# Swapping side chains on a minibinder for 7-methyl-GTP pyrophosphatase

The starting design is an 89-residue helical minibinder that lies against a 7-methyl-GTP pyrophosphatase from Betaproteobacteria, possibly a single domain of that enzyme. All structures and binding outcomes here are computed, and none has been measured.

Target: MSSEAKPIIILASTSTYRQELLRRICPEFEVKEPIVEETPLDQESAVACAKRLSIAKAGSVAELQTVGRIVIGSDQVADCEGRWLSKPGTTSNAIDQLQYASGRTAVFYTGLCVWNTNTHRYDSEVINTEVKFRDLELSAIERYVAKEDVLGCAGSAKSEGLGITLLDSILGDDPTALVGLPLIALSRILRRHGITLP

Starting binder: GRSNYTPDERELYEAVVTGKGMALIAEKYIKRQGLSKEQSKAIRIMKSFYYVGAITAEEYVDAVAEIRRTGSVSVLDEAKKKYREFVAQ

Modelled complex:
Amino acid sequence: MSSEAKPIIILASTSTYRQELLRRICPEFEVKEPIVEETPLDQESAVACAKRLSIAKAGSVAELQTVGRIVIGSDQVADCEGRWLSKPGTTSNAIDQLQYASGRTAVFYTGLCVWNTNTHRYDSEVINTEVKFRDLELSAIERYVAKEDVLGCAGSAKSEGLGITLLDSILGDDPTALVGLPLIALSRILRRHGITLP
Amino acid sequence: GRSNYTPDERELYEAVVTGKGMALIAEKYIKRQGLSKEQSKAIRIMKSFYYVGAITAEEYVDAVAEIRRTGSVSVLDEAKKKYREFVAQ
């Protein structure tokens, strides 16, 4: 009798955004909190940071698992013309970030790592999304931040919500990468690991 | 070096190279040795360098052993240098 158990999919993230996104393509998965130091390193590029942290998040969970698991990690870094647009944490910082981003282009680097516990190997990819911000008056910025809670959002804007009204364009191959989990890339990698999708 | 590992360091090295139980072994190591939060952060940063392939398993274990032995996180500076060189390739 052949019994090949389907791998258990684990998301190494407590982000509700990433959980909602993954649910679009994987109806069942476990959530585990990654154990990593997320502070960026001095002189680390945004692309290197997103890659390193996505791999570290997946790895920190994968190393606790037995065989038969697929562990997904992700991390996102926004670099707006040399300034990283981290989570603002306060309304004042959100306003300052959006004043800086006004009229500029940010690149969101979304790192993705899929760790296979059967092979102890992973696949990793960084997906870029270019976001152009409109020229923004301070009053428009203040109205936006008053209407939408962005204190936990890199770049102080939610493109999936009202924040799209601050933008001139979004350019990239994987639309969900900007939200936090690149589902086109993820579905490609999961198929390489034997997951049937659709 | 590997030839001078204590039993605990040898256990960590084996967990690292097999990819099994490393986090549990590392937590055991931290609790037993009484490492500070600063030391634990340094170890997590170095582990991320190991995961991406910027440092070897032996280099990671040697760095953990050095932090434990000296109480200093200065070994992280050399690991950061190796990581910067790795990403520059």

The binder's third helix runs across the target's helical residues R52, I55, A56 and G59 and reaches the loop holding I35, E37 and L41. Its second helix meets target E63 and L64, while its fifth rests near target E44 and A48. Each variant is built on the working design, the best one so far, and compared with it.

## T18->N and G21->A

Q: Binder T18 grazes target H120, and binder G21 grazes target E63. What happens to predicted affinity with T18->N and G21->A?

A: It holds steady. The new residues make the same faint contacts, probably too peripheral to matter, although binder K20 slips off target H120. Neither swap is kept.

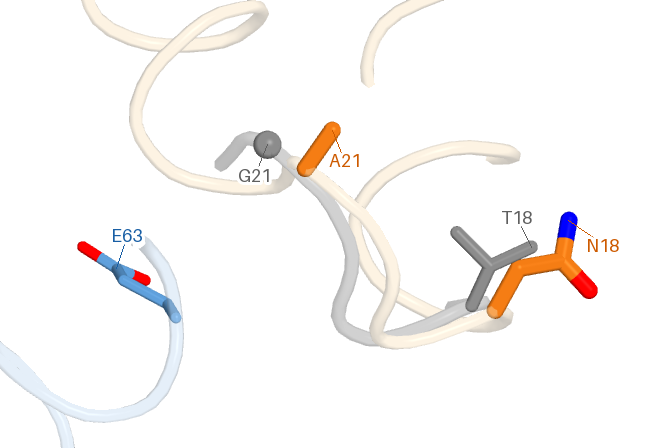
T18->N and G21->A are shown with target E63, with old side chains in gray, new ones in orange and target residues in blue. Here and below, any dashes link polar atoms that lie close in one sampled model; the text follows the consensus of the predictions, so the two can differ.

## V52->W and Y83->K

Q: Binder V52 packs against target R52 and I55. Binder Y83 lies against target L41, E44 and R52, hydrogen-bonding to E44 and the backbone of A48. If the working design acquired V52->W and Y83->K, which way would predicted binding move?

A: Sharply downward. The variant has no reliable modelled placement, so its contacts are unknown. Tryptophan may be too large for the valine's space, and lysine lacks tyrosine's flat packing surface, but the effects cannot be separated. Both are dropped.

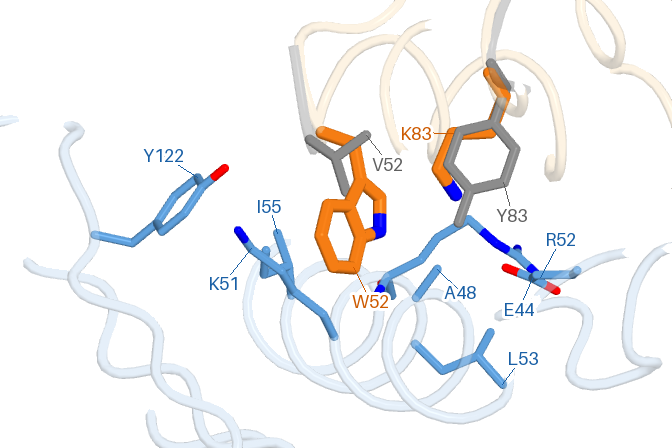
V52->W and Y83->K are overlaid on the earlier design's pose, near target E44, A48, R52 and I55.

## K41->R and Y83->E

Q: Binder K41 leans on target E37, and binder Y83 sits among target L41, E44, A48 and R52. Would I regret ordering K41->R with Y83->E?

A: Probably, since predicted binding gets much worse. The arginine keeps target E37 and adds T39. The glutamate loses the tyrosine's contacts and puts a negative charge beside target E44, a plausible source of the damage. The pair is discarded.

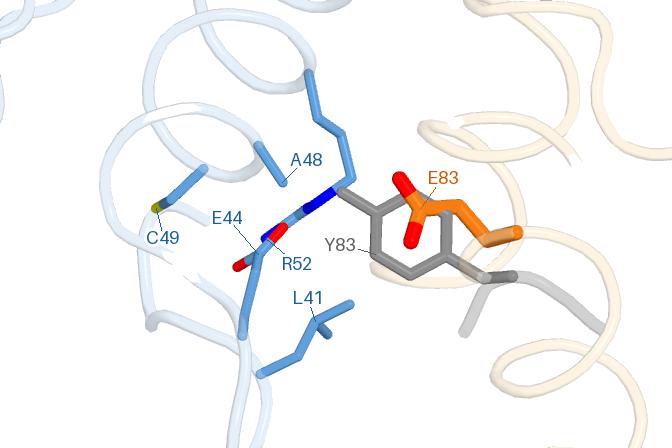
Y83->E is shown with target L41, E44, A48, C49 and R52.

## Y51->H and Y83->Q

Q: Binder Y51 covers target A56, G59 and W115 and hydrogen-bonds to E63 and the G59 backbone, while its own backbone bonds to target Y122. Binder Y83 holds the patch around target E44. True or false: Y51->H with Y83->Q would cost binding.

A: True, binding is predicted to fall. Histidine retains only target G59, W115 and the Y122 bond, and glutamine merely brushes target L41, E44 and R52. The thinner contacts at either position could be responsible, and both tyrosines stay.

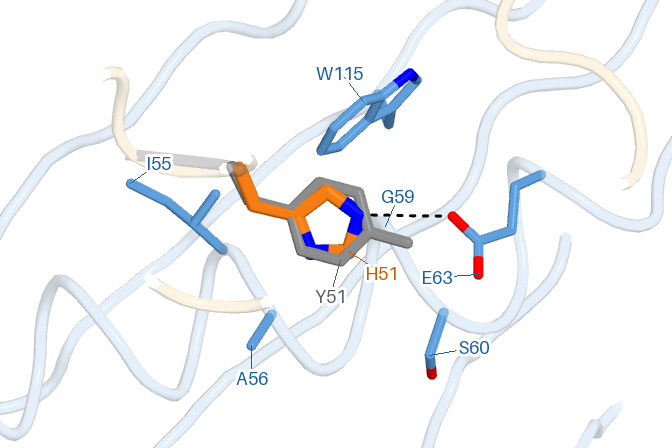
Y51->H is shown with target I55, A56, G59, S60, E63 and W115.

## K41->Q and Y83->F

Q: Binder K41 touches target E37, and binder Y83 both packs and hydrogen-bonds around target E44. Tell me plainly, do K41->Q and Y83->F help or harm?

A: Together they harm predicted binding. Glutamine still touches target E37, and phenylalanine still packs against target L41, E44 and R52, but the hydrogen bonds to E44 and the A48 backbone are gone. That suggests tyrosine's hydroxyl matters, though losing a positive charge near E37 could contribute. Neither swap stays.

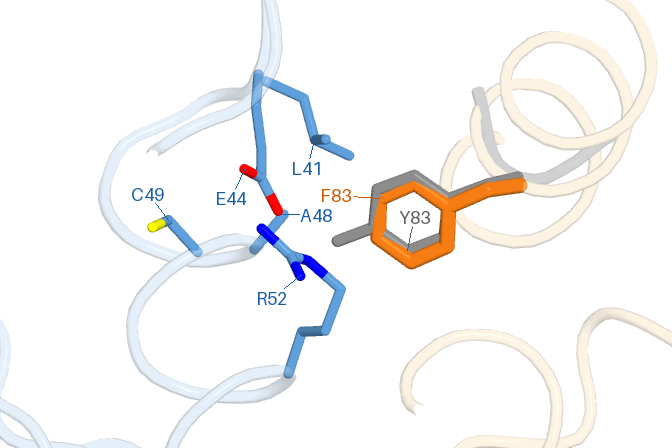
Y83->F is shown with target L41, E44, A48, C49 and R52.

## V17->I and K20->R

Q: Binder V17 has no lasting target contact, and binder K20 rests on target H120. Do V17->I and K20->R bring stronger binding?

A: No, predicted binding roughly matches the working design's. Isoleucine also stays clear of the target, and arginine only skims target H120. These conservative swaps at the rim seem to change little, and they are not kept.

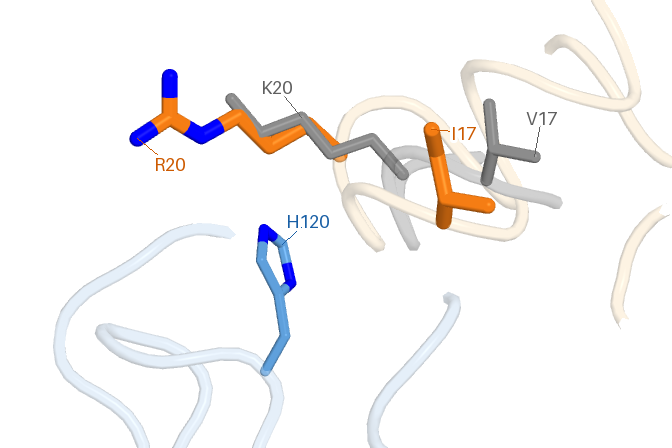
K20->R and V17->I are shown with target H120.

## A23->S and F49->Y

Q: Binder A23 nestles against target E63 and L64, and binder F49 against target L41 and R52. What do A23->S and F49->Y do to predicted affinity?

A: It falls steeply. Serine trades the alanine's packing for hydrogen bonds to target E63, tyrosine keeps the phenylalanine's partners, and binder Y51 loses its bond to the target's G59 backbone. These contacts do not explain so large a drop. Either added hydroxyl may be costly to bury, and both swaps are dropped.

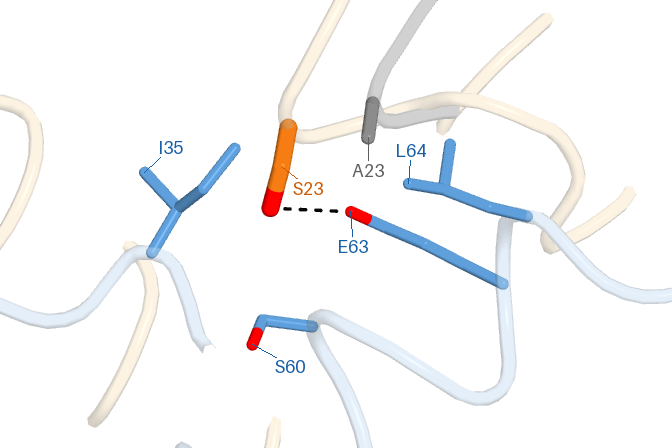
A23->S is shown with target I35, S60, E63 and L64.

## K20->Q and K47->R

Q: Binder K20 rests on target H120, and binder K47 forms a salt bridge with target E63. Supposing we make K20->Q and K47->R, where would predicted binding go?

A: Upward. Glutamine just reaches target E63, while arginine gives up the salt bridge and hydrogen-bonds to the backbone of target I35. The binder's second helix also resettles: A23 leaves target L64 and joins E27 against target I35, and the M22 backbone bonds to target E63. This new seating may explain the gain, though neither swap can claim it alone. Both enter the working design.

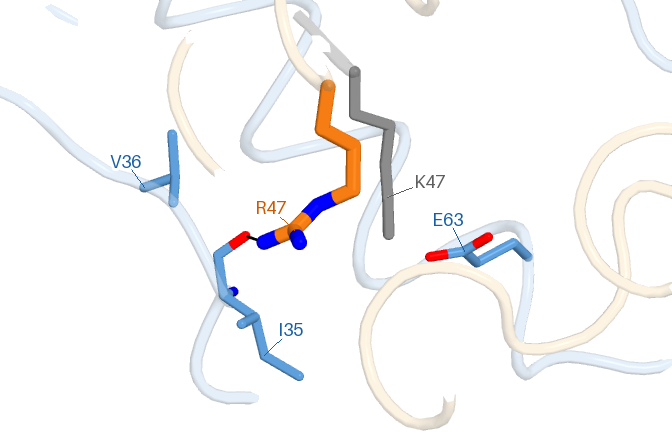
K47->R is shown with target I35, V36 and E63.

## Q20->N and I45->N

Q: Binder Q20 lightly touches target E63, and binder I45 now packs against target E37 and L41. Are Q20->N and I45->N swaps I'd regret ordering?

A: Probably, as modelled binding gets worse. Binder N20 keeps the faint contact, but binder N45 reaches only target E37. A short polar side chain likely leaves the greasy target L41 less well covered. The working design stands.

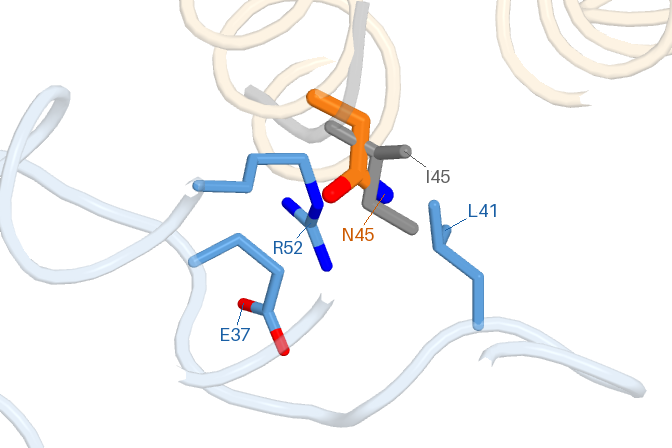
I45->N is shown with target E37, L41 and R52.

## Y51->N and V52->I

Q: Binder Y51 spreads over target A56, G59, S60 and W115 and bonds to E63 and Y122. Binder V52 meets target R52 and I55. True or false: Y51->N with V52->I would cost binding.

A: False, predicted binding is retained. Asparagine keeps only the backbone bond to target Y122, and isoleucine has the valine's partners. The contacts do not explain why losing the ring costs so little, although the larger isoleucine may compensate. With no gain, the pair is set aside.

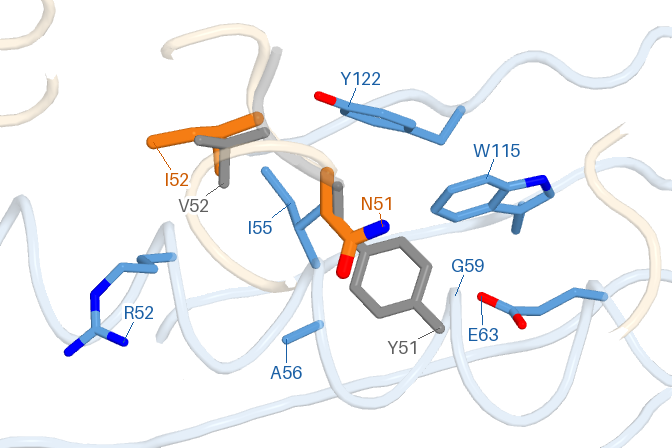
Y51->N and V52->I are shown with target R52, I55, A56, G59, E63, W115 and Y122.

## M22->S and S40->A

Q: Binder M22 bonds to target E63 through its backbone, and binder S40 has no consistent target contact. In plain terms, do M22->S and S40->A help or harm?

A: They help, by prediction. The new serine keeps the backbone bond and adds a side-chain hydrogen bond to target E63, as suits a small hydroxyl beside a carboxylate. Alanine stays clear of the target but may steady the binder's third helix, so either could contribute. Both join the working design.

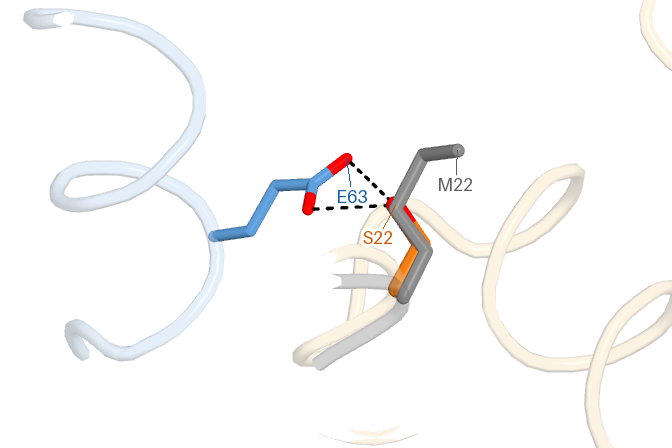
M22->S is shown with target E63.

## K41->Q and V87->I

Q: Binder K41 touches target E37, and binder V87 touches target A48. Do K41->Q and V87->I strengthen binding?

A: No, predicted binding stays about level. Both new residues keep the old partners, though binder Y83 loses its bond to the target's A48 backbone. K41->Q seems tolerable here, which points toward Y83->F as the cause of the earlier loss when those two were paired. Neither new swap is kept.

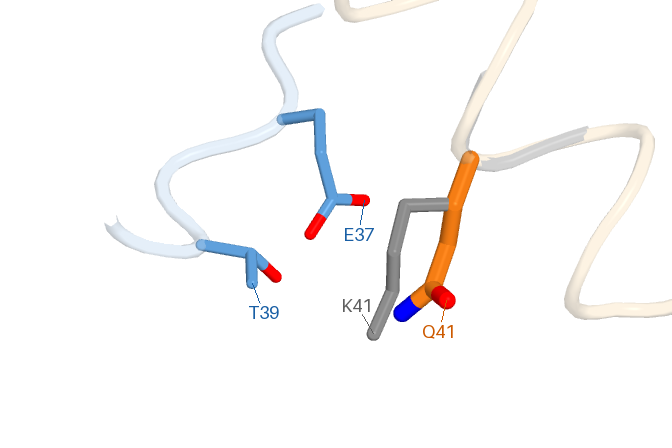
K41->Q is shown with target E37 and T39.

## I45->R and R84->Y

Q: Binder I45 packs against target E37 and L41, and binder R84 grazes target Q43. How does predicted affinity respond to I45->R and R84->Y?

A: It holds steady. Arginine preserves the packing, probably through its long stem, and hydrogen-bonds to target T39 and the P40 backbone. Tyrosine lies on target Q43 and E44 and bonds to D42 and the Q43 backbone, while binder K80 forms a salt bridge with target D42. These added polar contacts may merely replace bonds to water. The swaps are left out.

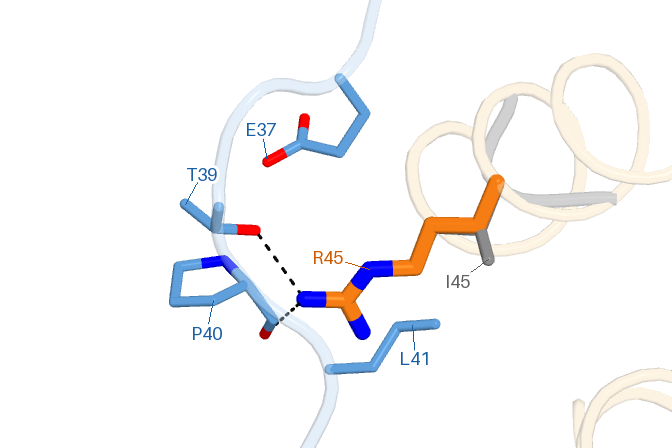
I45->R is shown with target E37, T39, P40 and L41.

## G19->P and Y51->D

Q: Binder G19 skims target E63, and binder Y51 spans target A56, G59, S60, E63 and W115. If the working design took on G19->P and Y51->D, which way would predicted binding move?

A: Far downward. Proline meets target H120, and aspartate keeps only the backbone bond to target Y122. Binder G21 and S22 lose their bonds to target E63, which binder A23 engages instead. Since asparagine at binder position 51 was tolerated alongside V52->I, likelier causes than ring loss are a negative charge near target E63 or a loop distorted by proline. Both are dropped.

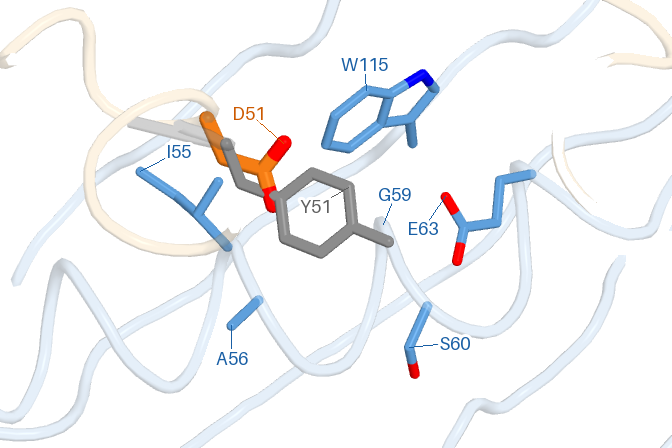
Y51->D is shown with target I55, A56, G59, S60, E63 and W115.

## L24->K and K80->M

Q: Binder L24 packs against target L64, and binder K80 brushes target L41. Would I regret ordering L24->K with K80->M?

A: Not really, as predicted binding is essentially unchanged. Lysine still lies against target L64, methionine settles onto target L41, and binder R84 bonds to the target's D42 backbone. These edge positions seem to accept either polar or greasy long side chains. Neither swap is carried forward.

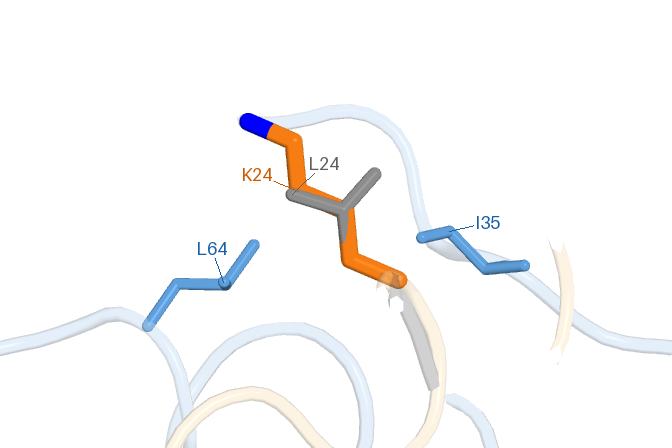
L24->K is shown with target I35 and L64.

## The final design and what the target wants

The best design carries K20->Q, M22->S, S40->A and K47->R, and is predicted to bind far better than the start.

Final binder: GRSNYTPDERELYEAVVTGQGSALIAEKYIKRQGLSKEQAKAIRIMRSFYYVGAITAEEYVDAVAEIRRTGSVSVLDEAKKKYREFVAQ

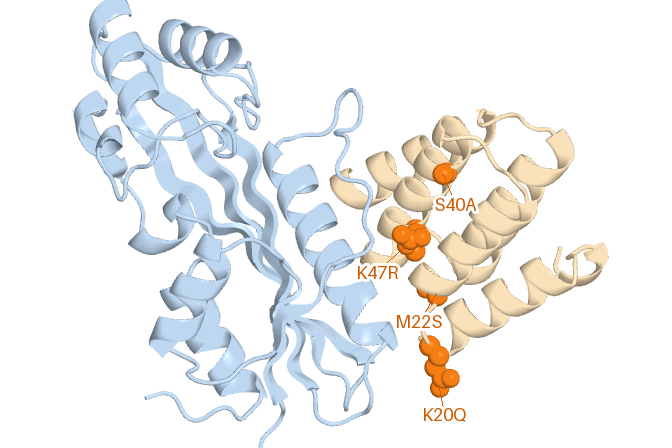
The final complex shows the target in pale blue, the binder in pale orange and the side chains changed from the start as orange spheres.

All swaps came in pairs, so advice on single positions is inference. The predictions most consistently favor tyrosine at binder position 83, with a ring for target L41 and R52 and a hydroxyl for target E44. Along the binder's third helix, they favor enough nonpolar length at 45 to reach target L41, phenylalanine at 49, and valine or isoleucine at 52 against target R52 and I55. Binder S48, never varied, hydrogen-bonds to target R52. Binder Y51 makes broad contact, yet appears replaceable by asparagine when paired with I52.

At the other end, the predictions favor binder R47 bonding to the target's I35 backbone and binder S22 bonding to target E63, accompanied by Q20 and A40. They disfavor acidic binder residues at 51 or 83, near the target's glutamates, and probably tryptophan at 52, proline at 19 and added hydroxyls at 23 and 49 together. Extra contacts with the target's loop from T39 to Q43 bring no clear predicted gain.